Interviewer: The target is a bacterial NIPSNAP domain-containing protein: MRQYQLRNYYFSSSSAAADYLLRWRLHVDSLKIFNVETHGFFSASKEPNRVVALVSYPSGANPDDVIGAYMKSEEFKADMSGFDMLQMERVETLLLTPDTNSPLY

The starting design is a 78-residue minibinder: GSKLTPEEIAKAVEELVEEARKNGDTEALRKNLKELIKGNDKKALEEAIKIFLKEQGKGVLAALLAMFLSEVEEEEEN

The two are predicted to dock like this:
Amino acid sequence: MRQYQLRNYYFSSSSAAADYLLRWRLHVDSLKIFNVETHGFFSASKEPNRVVALVSYPSGANPDDVIGAYMKSEEFKADMSGFDMLQMERVETLLLTPDTNSPLY
Amino acid sequence: GSKLTPEEIAKAVEELVEEARKNGDTEALRKNLKELIKGNDKKALEEAIKIFLKEQGKGVLAALLAMFLSEVEEEEEN
């Protein structure tokens, strides 16, 4: 059973959030190289400075190790080209265990 | 200089980013972060990235440190 993670990204401006949301179109493919599957990426309704993504990892993986390796990769560097990281204020995550009756498991 | 522990590296990164957010000086951030990376062991730098990943809200600091570590390593291989 895969490990799911909700990822919340908070930005100093709505334009930074909108830019980062577009980068998630690239992250979908670049994360697959690291066996991370993207289940959705979203603007947050009524919170224009927030982006939300739902991902999953293989059952035996350590999510922090996988993300750490991804962030050092040329693929991540290319995805983030030209993005001002100082406008990304924080990332909050929540690991999720799907119920076997959930449509995602 | 003396080599920093992973915890000391994490604190140093946090302080550099906090200062850059206050003054908007991204060039100073780039310079100082690269100097920190060049002055410390790769193993300690990688452990600092893990410290940030385990702390809620600090994933940005992990990403910054990881990106600049990769950049410095690439420069040193030329």
């Amino acid at each position: 059973m895969r490990q799911y993670q909700l990822r919340n990204y908070y930005f100093s401006s709505s334009s930074a959030a909108a830019d980062y949301l577009l980068r998630w179109r690239l992250h979908v493919d670049s994360l697959k190289i690291f066996n991370v599957e993207t289940h959705g990426f979203f603007s947050a309704s009524k919170e224009p400075n927030r982006v939300v993504a739902l991902v999953s990892y293989p059952s035996g993986a350590n999510p922090d190790d996988v993300i750490g390796a991804y962030m050092k990769s040329e693929e991540f560097k290319a995805d983030m080209s030209g993005f001002d990281m100082l406008q990304m204020e924080r990332v909050e995550t929540l690991l999720l265990t799907p119920d076997t009756n959930s449509p995602l498991y | 200089g003396s080599k920093l522990t992973p915890e000391e590296i994490a604190k140093a990164v946090e302080e550099l980013v906090e200062e850059a957010r206050k003054n908007g000086d991204t060039e100073a951030l780039r310079k100082n972060l690269k100097e920190l990376i060049k002055g410390n062991d790769k193993k300690a730098l990688e452990e600092a990235i893990k410290i940030f990943l385990k702390e809620q809200g600090k994933g940005v600091l992990a990403a910054l440190l990881a990106m600049f570590l990769s950049e410095v390593e690439e420069e040193e291989e030329n």

Where do they meet?

Designer: The site spans the target's helical residues from D64 to L86 and strand residues including R7 and V91. The binder's helices 3 and 4 supply most contacts. Every structure and binding effect here is predicted, and none is measured.

Interviewer: Round one is V60K/S70T. Binder V60 rests against target M88 and R90, and S70 hydrogen-bonds to the target's K72 backbone. What happens to affinity?

Designer: Predicted affinity drops sharply, and no reliable complex emerges. Lysine may sit poorly beside the positive target R90, but the substitutions aren't tested separately.

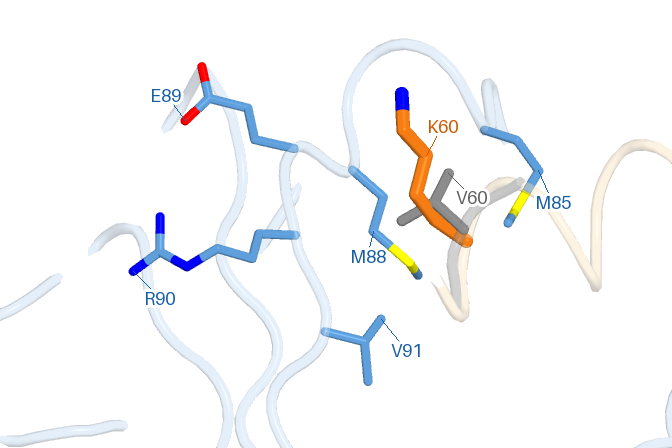
V60K near target M88 and R90, with the old side chain gray, the new one orange and target residues blue. Throughout, dashed lines are the polar contacts of just the one model drawn; only those that persist from model to model count as bonds in the text.

Interviewer: Is K54R/A66E beneficial? Binder K54 grazes target D64, and A66 contacts target M71.

Designer: No, it is predicted to be strongly detrimental. R54 still only grazes. E66 reaches target M71 and K72, but contacts with target L86, F76 and K77 disappear. The larger glutamate may displace the binder.

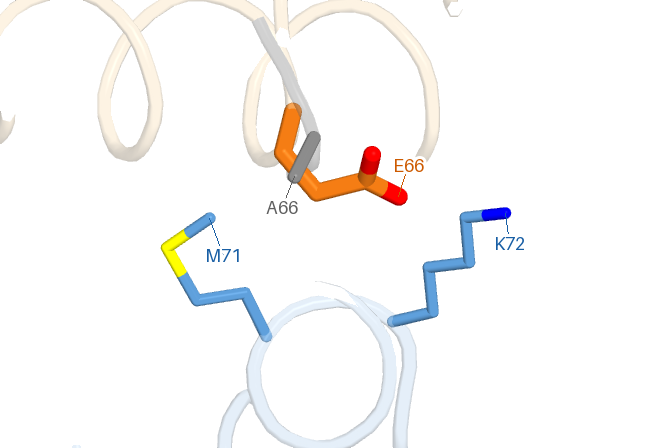
A66E beside target M71 and K72.

Interviewer: Would you expect A20G/M67L to destabilise the complex? Binder A20 touches target L86, and M67 touches target F76.

Designer: Yes, it is likely destabilised. L67 adds target M80 and M85, but G20 loses its contact. Glycine may also weaken helix 1, outweighing the extra packing.

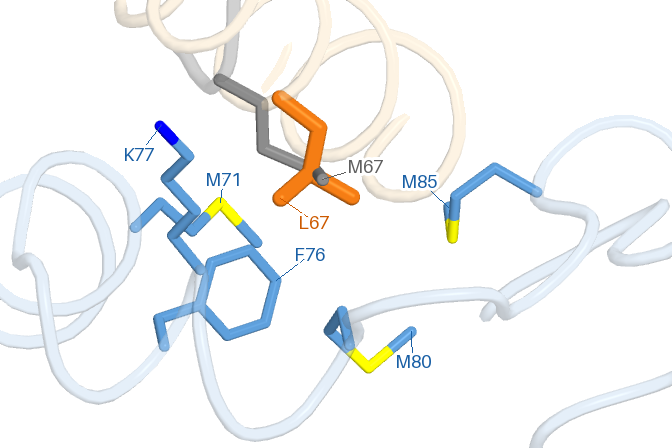
M67L among target F76, M80 and M85.

Interviewer: Report the expected outcome of L53K/Q56N. Binder L53 lies against target D64 and M71, and Q56 hydrogen-bonds to the target's T93 backbone.

Designer: Binding is likely far below the running best, with no dependable placement. Losing leucine's nonpolar surface or glutamine's reach could be responsible.

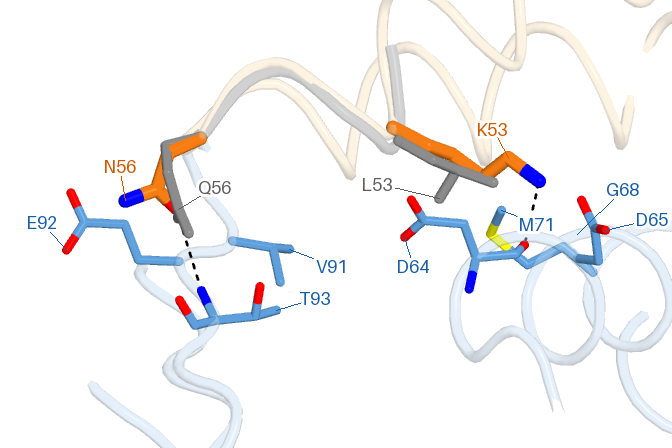
L53K/Q56N with target D64, M71 and T93.

Interviewer: Does binding rise after K54G/L69M? Binder K54 and L69 only brush target D64 and K72, respectively.

Designer: No, predicted binding falls. G54 still brushes target D64, and M69 makes no lasting contact. The contacts explain little, though glycine might loosen helix 3.

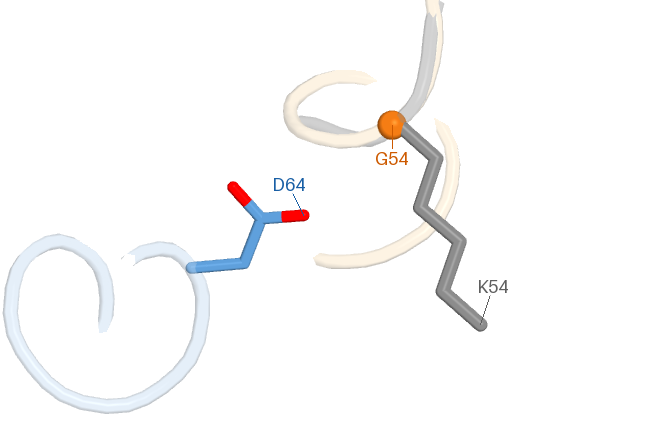
K54G near target D64.

Interviewer: Would A66G/M67L be a step backward? Binder A66 touches target M71, and M67 touches target F76.

Designer: No, it is a predicted step forward and becomes the running best. L67 contacts target F76, K77, M80 and M85. G66 makes little contact, while binder A63 gains target M71. Leucine plausibly suits this largely nonpolar patch, although its earlier pairing with A20G fares worse.

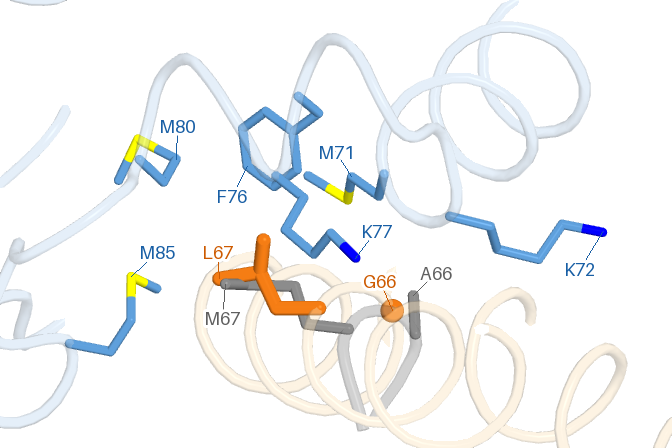
A66G/M67L with target M71, K72, F76, M80 and M85.

Interviewer: What does K58S/G59P/G66Y do to affinity? Binder K58 skims target V91, G59 skims target M71 and V91, and G66 skims target M71 and K72.

Designer: It greatly reduces predicted affinity. Y66 packs against target M71 and K72 and bonds to the latter's backbone, but salt bridges to target K72 and D65 vanish. S58 loses contact, and P59 still only skims. Tyrosine may be too bulky, or proline may disturb helix 4.

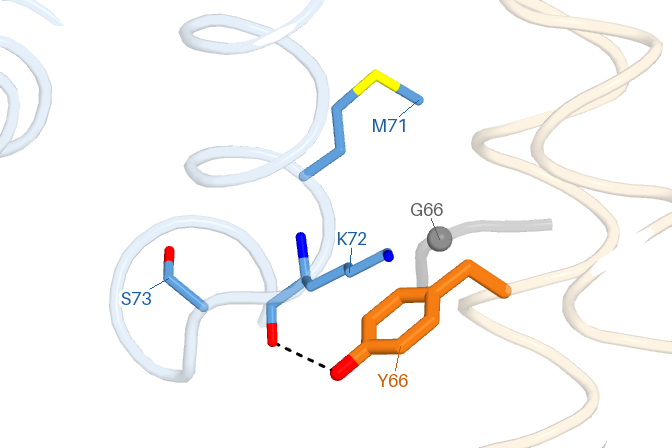
G66Y beside target M71, K72 and S73.

Interviewer: Does L53E/L64F benefit engagement? Binder L53 now contacts target D64, I67 and M71, and L64 contacts target M85.

Designer: No, the prediction is much worse. F64 adds target L86, but E53 loses target M71 and puts a negative charge near target D64. Repulsion and lost packing probably both contribute.

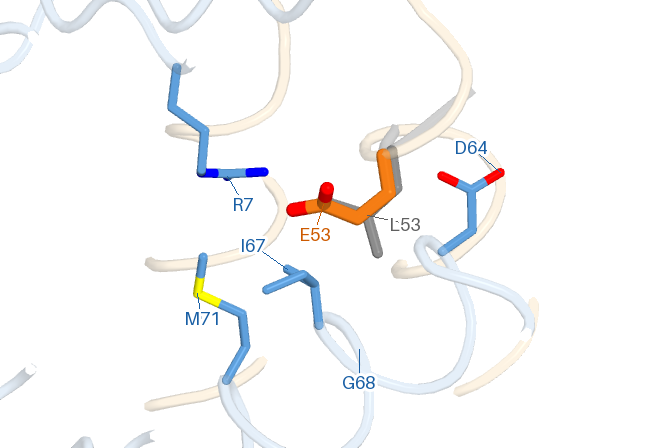
L53E near target D64, I67 and M71.

Interviewer: Would L64I/G66A destabilise the complex? Binder L64 sits against target M85, and G66 lightly touches target M71 and K72.

Designer: No, stability likely stays about the same, and the running best stands. I64 keeps target M85, and A66 regains packing against target M71, while a few other contacts lapse. Alanine thus seems tolerable, hinting that L67 matters more than G66 in round six.

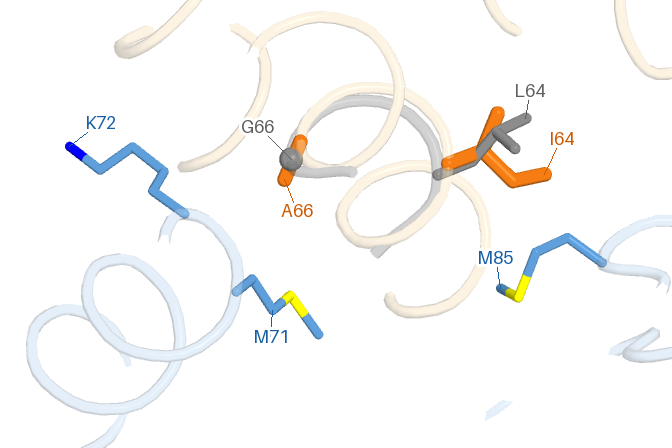
L64I/G66A with target M71, K72 and M85.

Interviewer: What is the expected outcome of A20F/A63L? Binder A20 meets target L86, and A63 meets target M71 and F76.

Designer: Binding is likely severely impaired relative to the running best, and no trustworthy complex forms. Either alanine may occupy a space too tight for a large side chain.

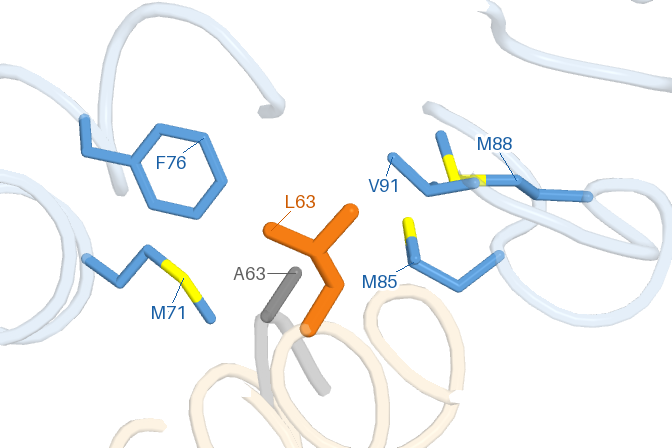
A63L among target M71, F76 and M85.

Interviewer: Determine whether binding rises after K54H/G57M. Binder K54 grazes target D64, and G57 shares a backbone hydrogen bond with target V91.

Designer: No, it falls steeply in the prediction. H54 still only grazes. M57 contacts target R90 and E92 but lacks the backbone bond. The binder's loop may need glycine's flexibility.

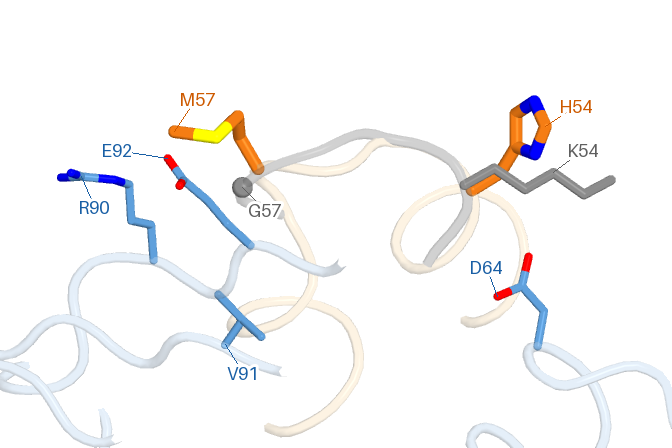
K54H/G57M with target D64, R90, V91 and E92.

Interviewer: Is G59L/L67T a step backward? Binder G59 skims target M71 and V91, while L67 contacts target F76, K77, M80 and M85.

Designer: Yes, predicted binding worsens greatly, leaving no credible binding position. Threonine is probably too short and polar to replace leucine, though L59 may share the blame.

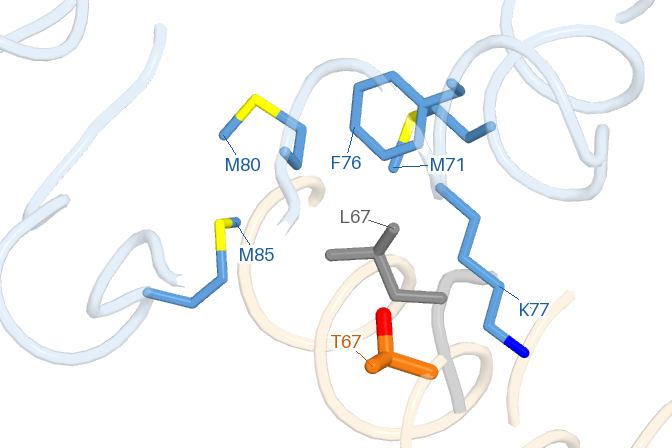
L67T among target F76, K77, M80 and M85.

Interviewer: How does L53Y/G57W affect affinity? Binder L53 contacts target D64, I67 and M71, and G57 bonds to the target's V91 backbone.

Designer: Expected affinity is far lower, and the binder cannot be placed with confidence. Two large rings may crowd the interface.

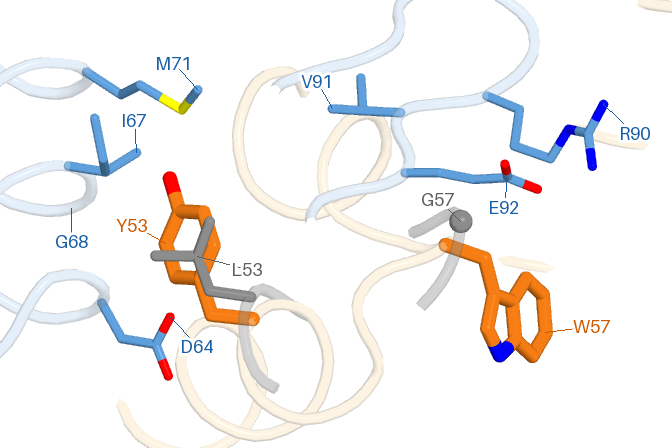
L53Y/G57W with target D64, I67, M71 and V91.

Interviewer: Can G59E/S70V be regarded as beneficial? Binder G59 skims target M71 and V91, and S70 now hydrogen-bonds to target E74.

Designer: Yes, it is predicted to be beneficial and becomes the running best. E59 forms a salt bridge with target R7 and packs against target M71 and V91. V70 lies against target K72 and K77, whose long side chains offer nonpolar surface. These gains apparently outweigh lost bonds to target D65, E74, V91 and T93.

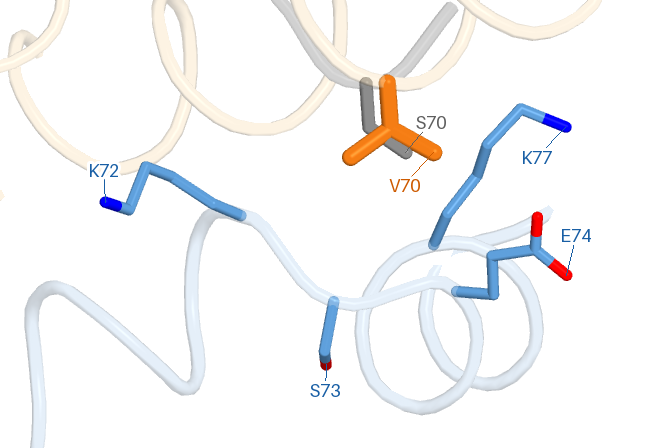
S70V beside target K72, E74 and K77.

Interviewer: Would T26S/L64I/F68V destabilise the complex? Binder T26 touches target L86, L64 touches target M85, and F68 has no persistent target contact.

Designer: No, the complex is likely stabilised, and all three carry forward. S26 hydrogen-bonds to target D84, I64 keeps target M85, and V68 stays off the interface. The new bond may help, but its effect isn't isolated.

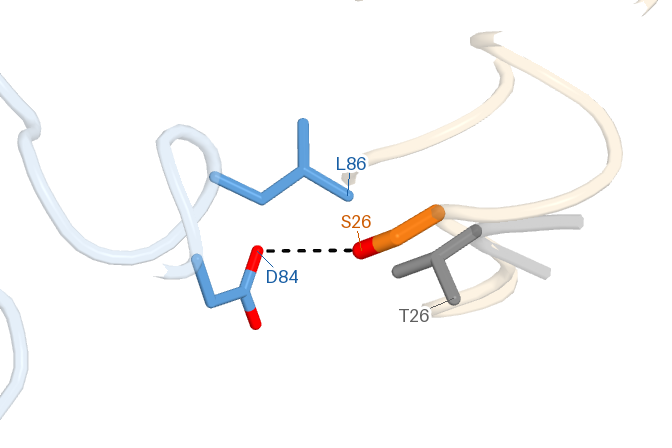
T26S near target D84 and L86.

Interviewer: Report the expected outcome of I49H/E74D. Binder I49 contacts target K72. Binder E74 packs and forms a salt bridge with target K77, close to the negative target E74.

Designer: Binding is likely improved over the running best, so both are kept. H49 contacts target G68 as well as K72. D74 retains the salt bridge and the nearby like charge. Broader packing by histidine may help, but the contacts don't settle it.

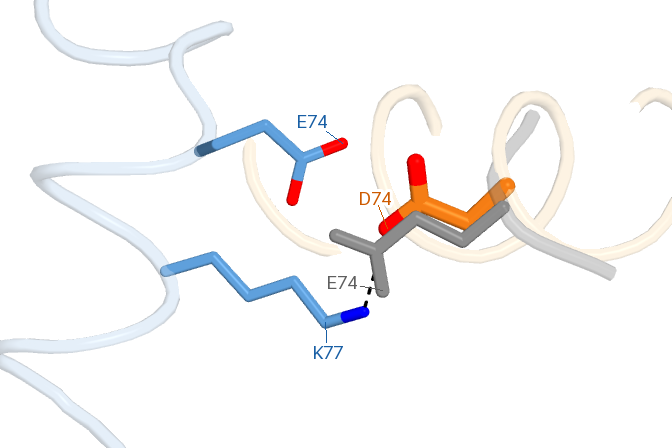
Binder E74D near target E74 and K77.

Interviewer: Which design is best overall?

Designer: That last one, with a confidently modelled interface and far better predicted binding than the start: GSKLTPEEIAKAVEELVEEARKNGDSEALRKNLKELIKGNDKKALEEAHKIFLKEQGKEVLAAILGLVLVEVEDEEEN

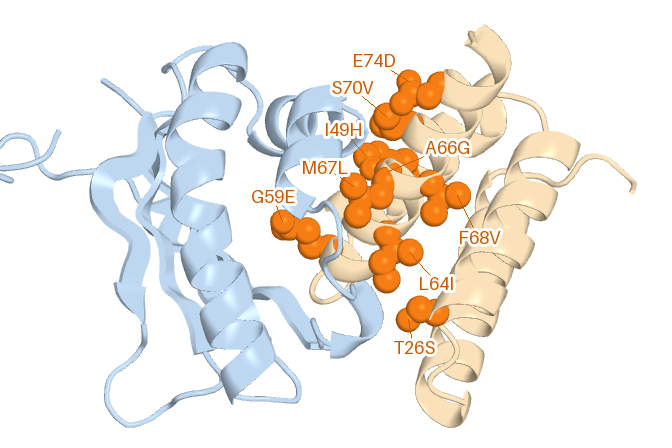
The final complex, with the target pale blue, the binder pale orange and side chains that differ from the start as orange spheres.

Interviewer: What does this target want from a binder?

Designer: The predictions favor a nonpolar core: binder L67 against target F76, M80 and M85, V60 against target M88 and R90, leucine or isoleucine at 64 against target M85, and V70 against target K72 and K77. L53 and H49 cover the target's helix around G68. Binder positions 20, 63 and 66 appear to need small side chains, with alanine retained at the first two.

Around that core, they favor polar partners: binder E59 for target R7, S26 for target D84, D74 for target K77, and R21 for the target's backbone at L86 and M88.

Since every round combines substitutions, the warnings are inferences. The predictions disfavor charge at binder 53 or 60, bulk at 20, 57, 63 or 66, a short polar residue at 67, and glycine at 20 or 54.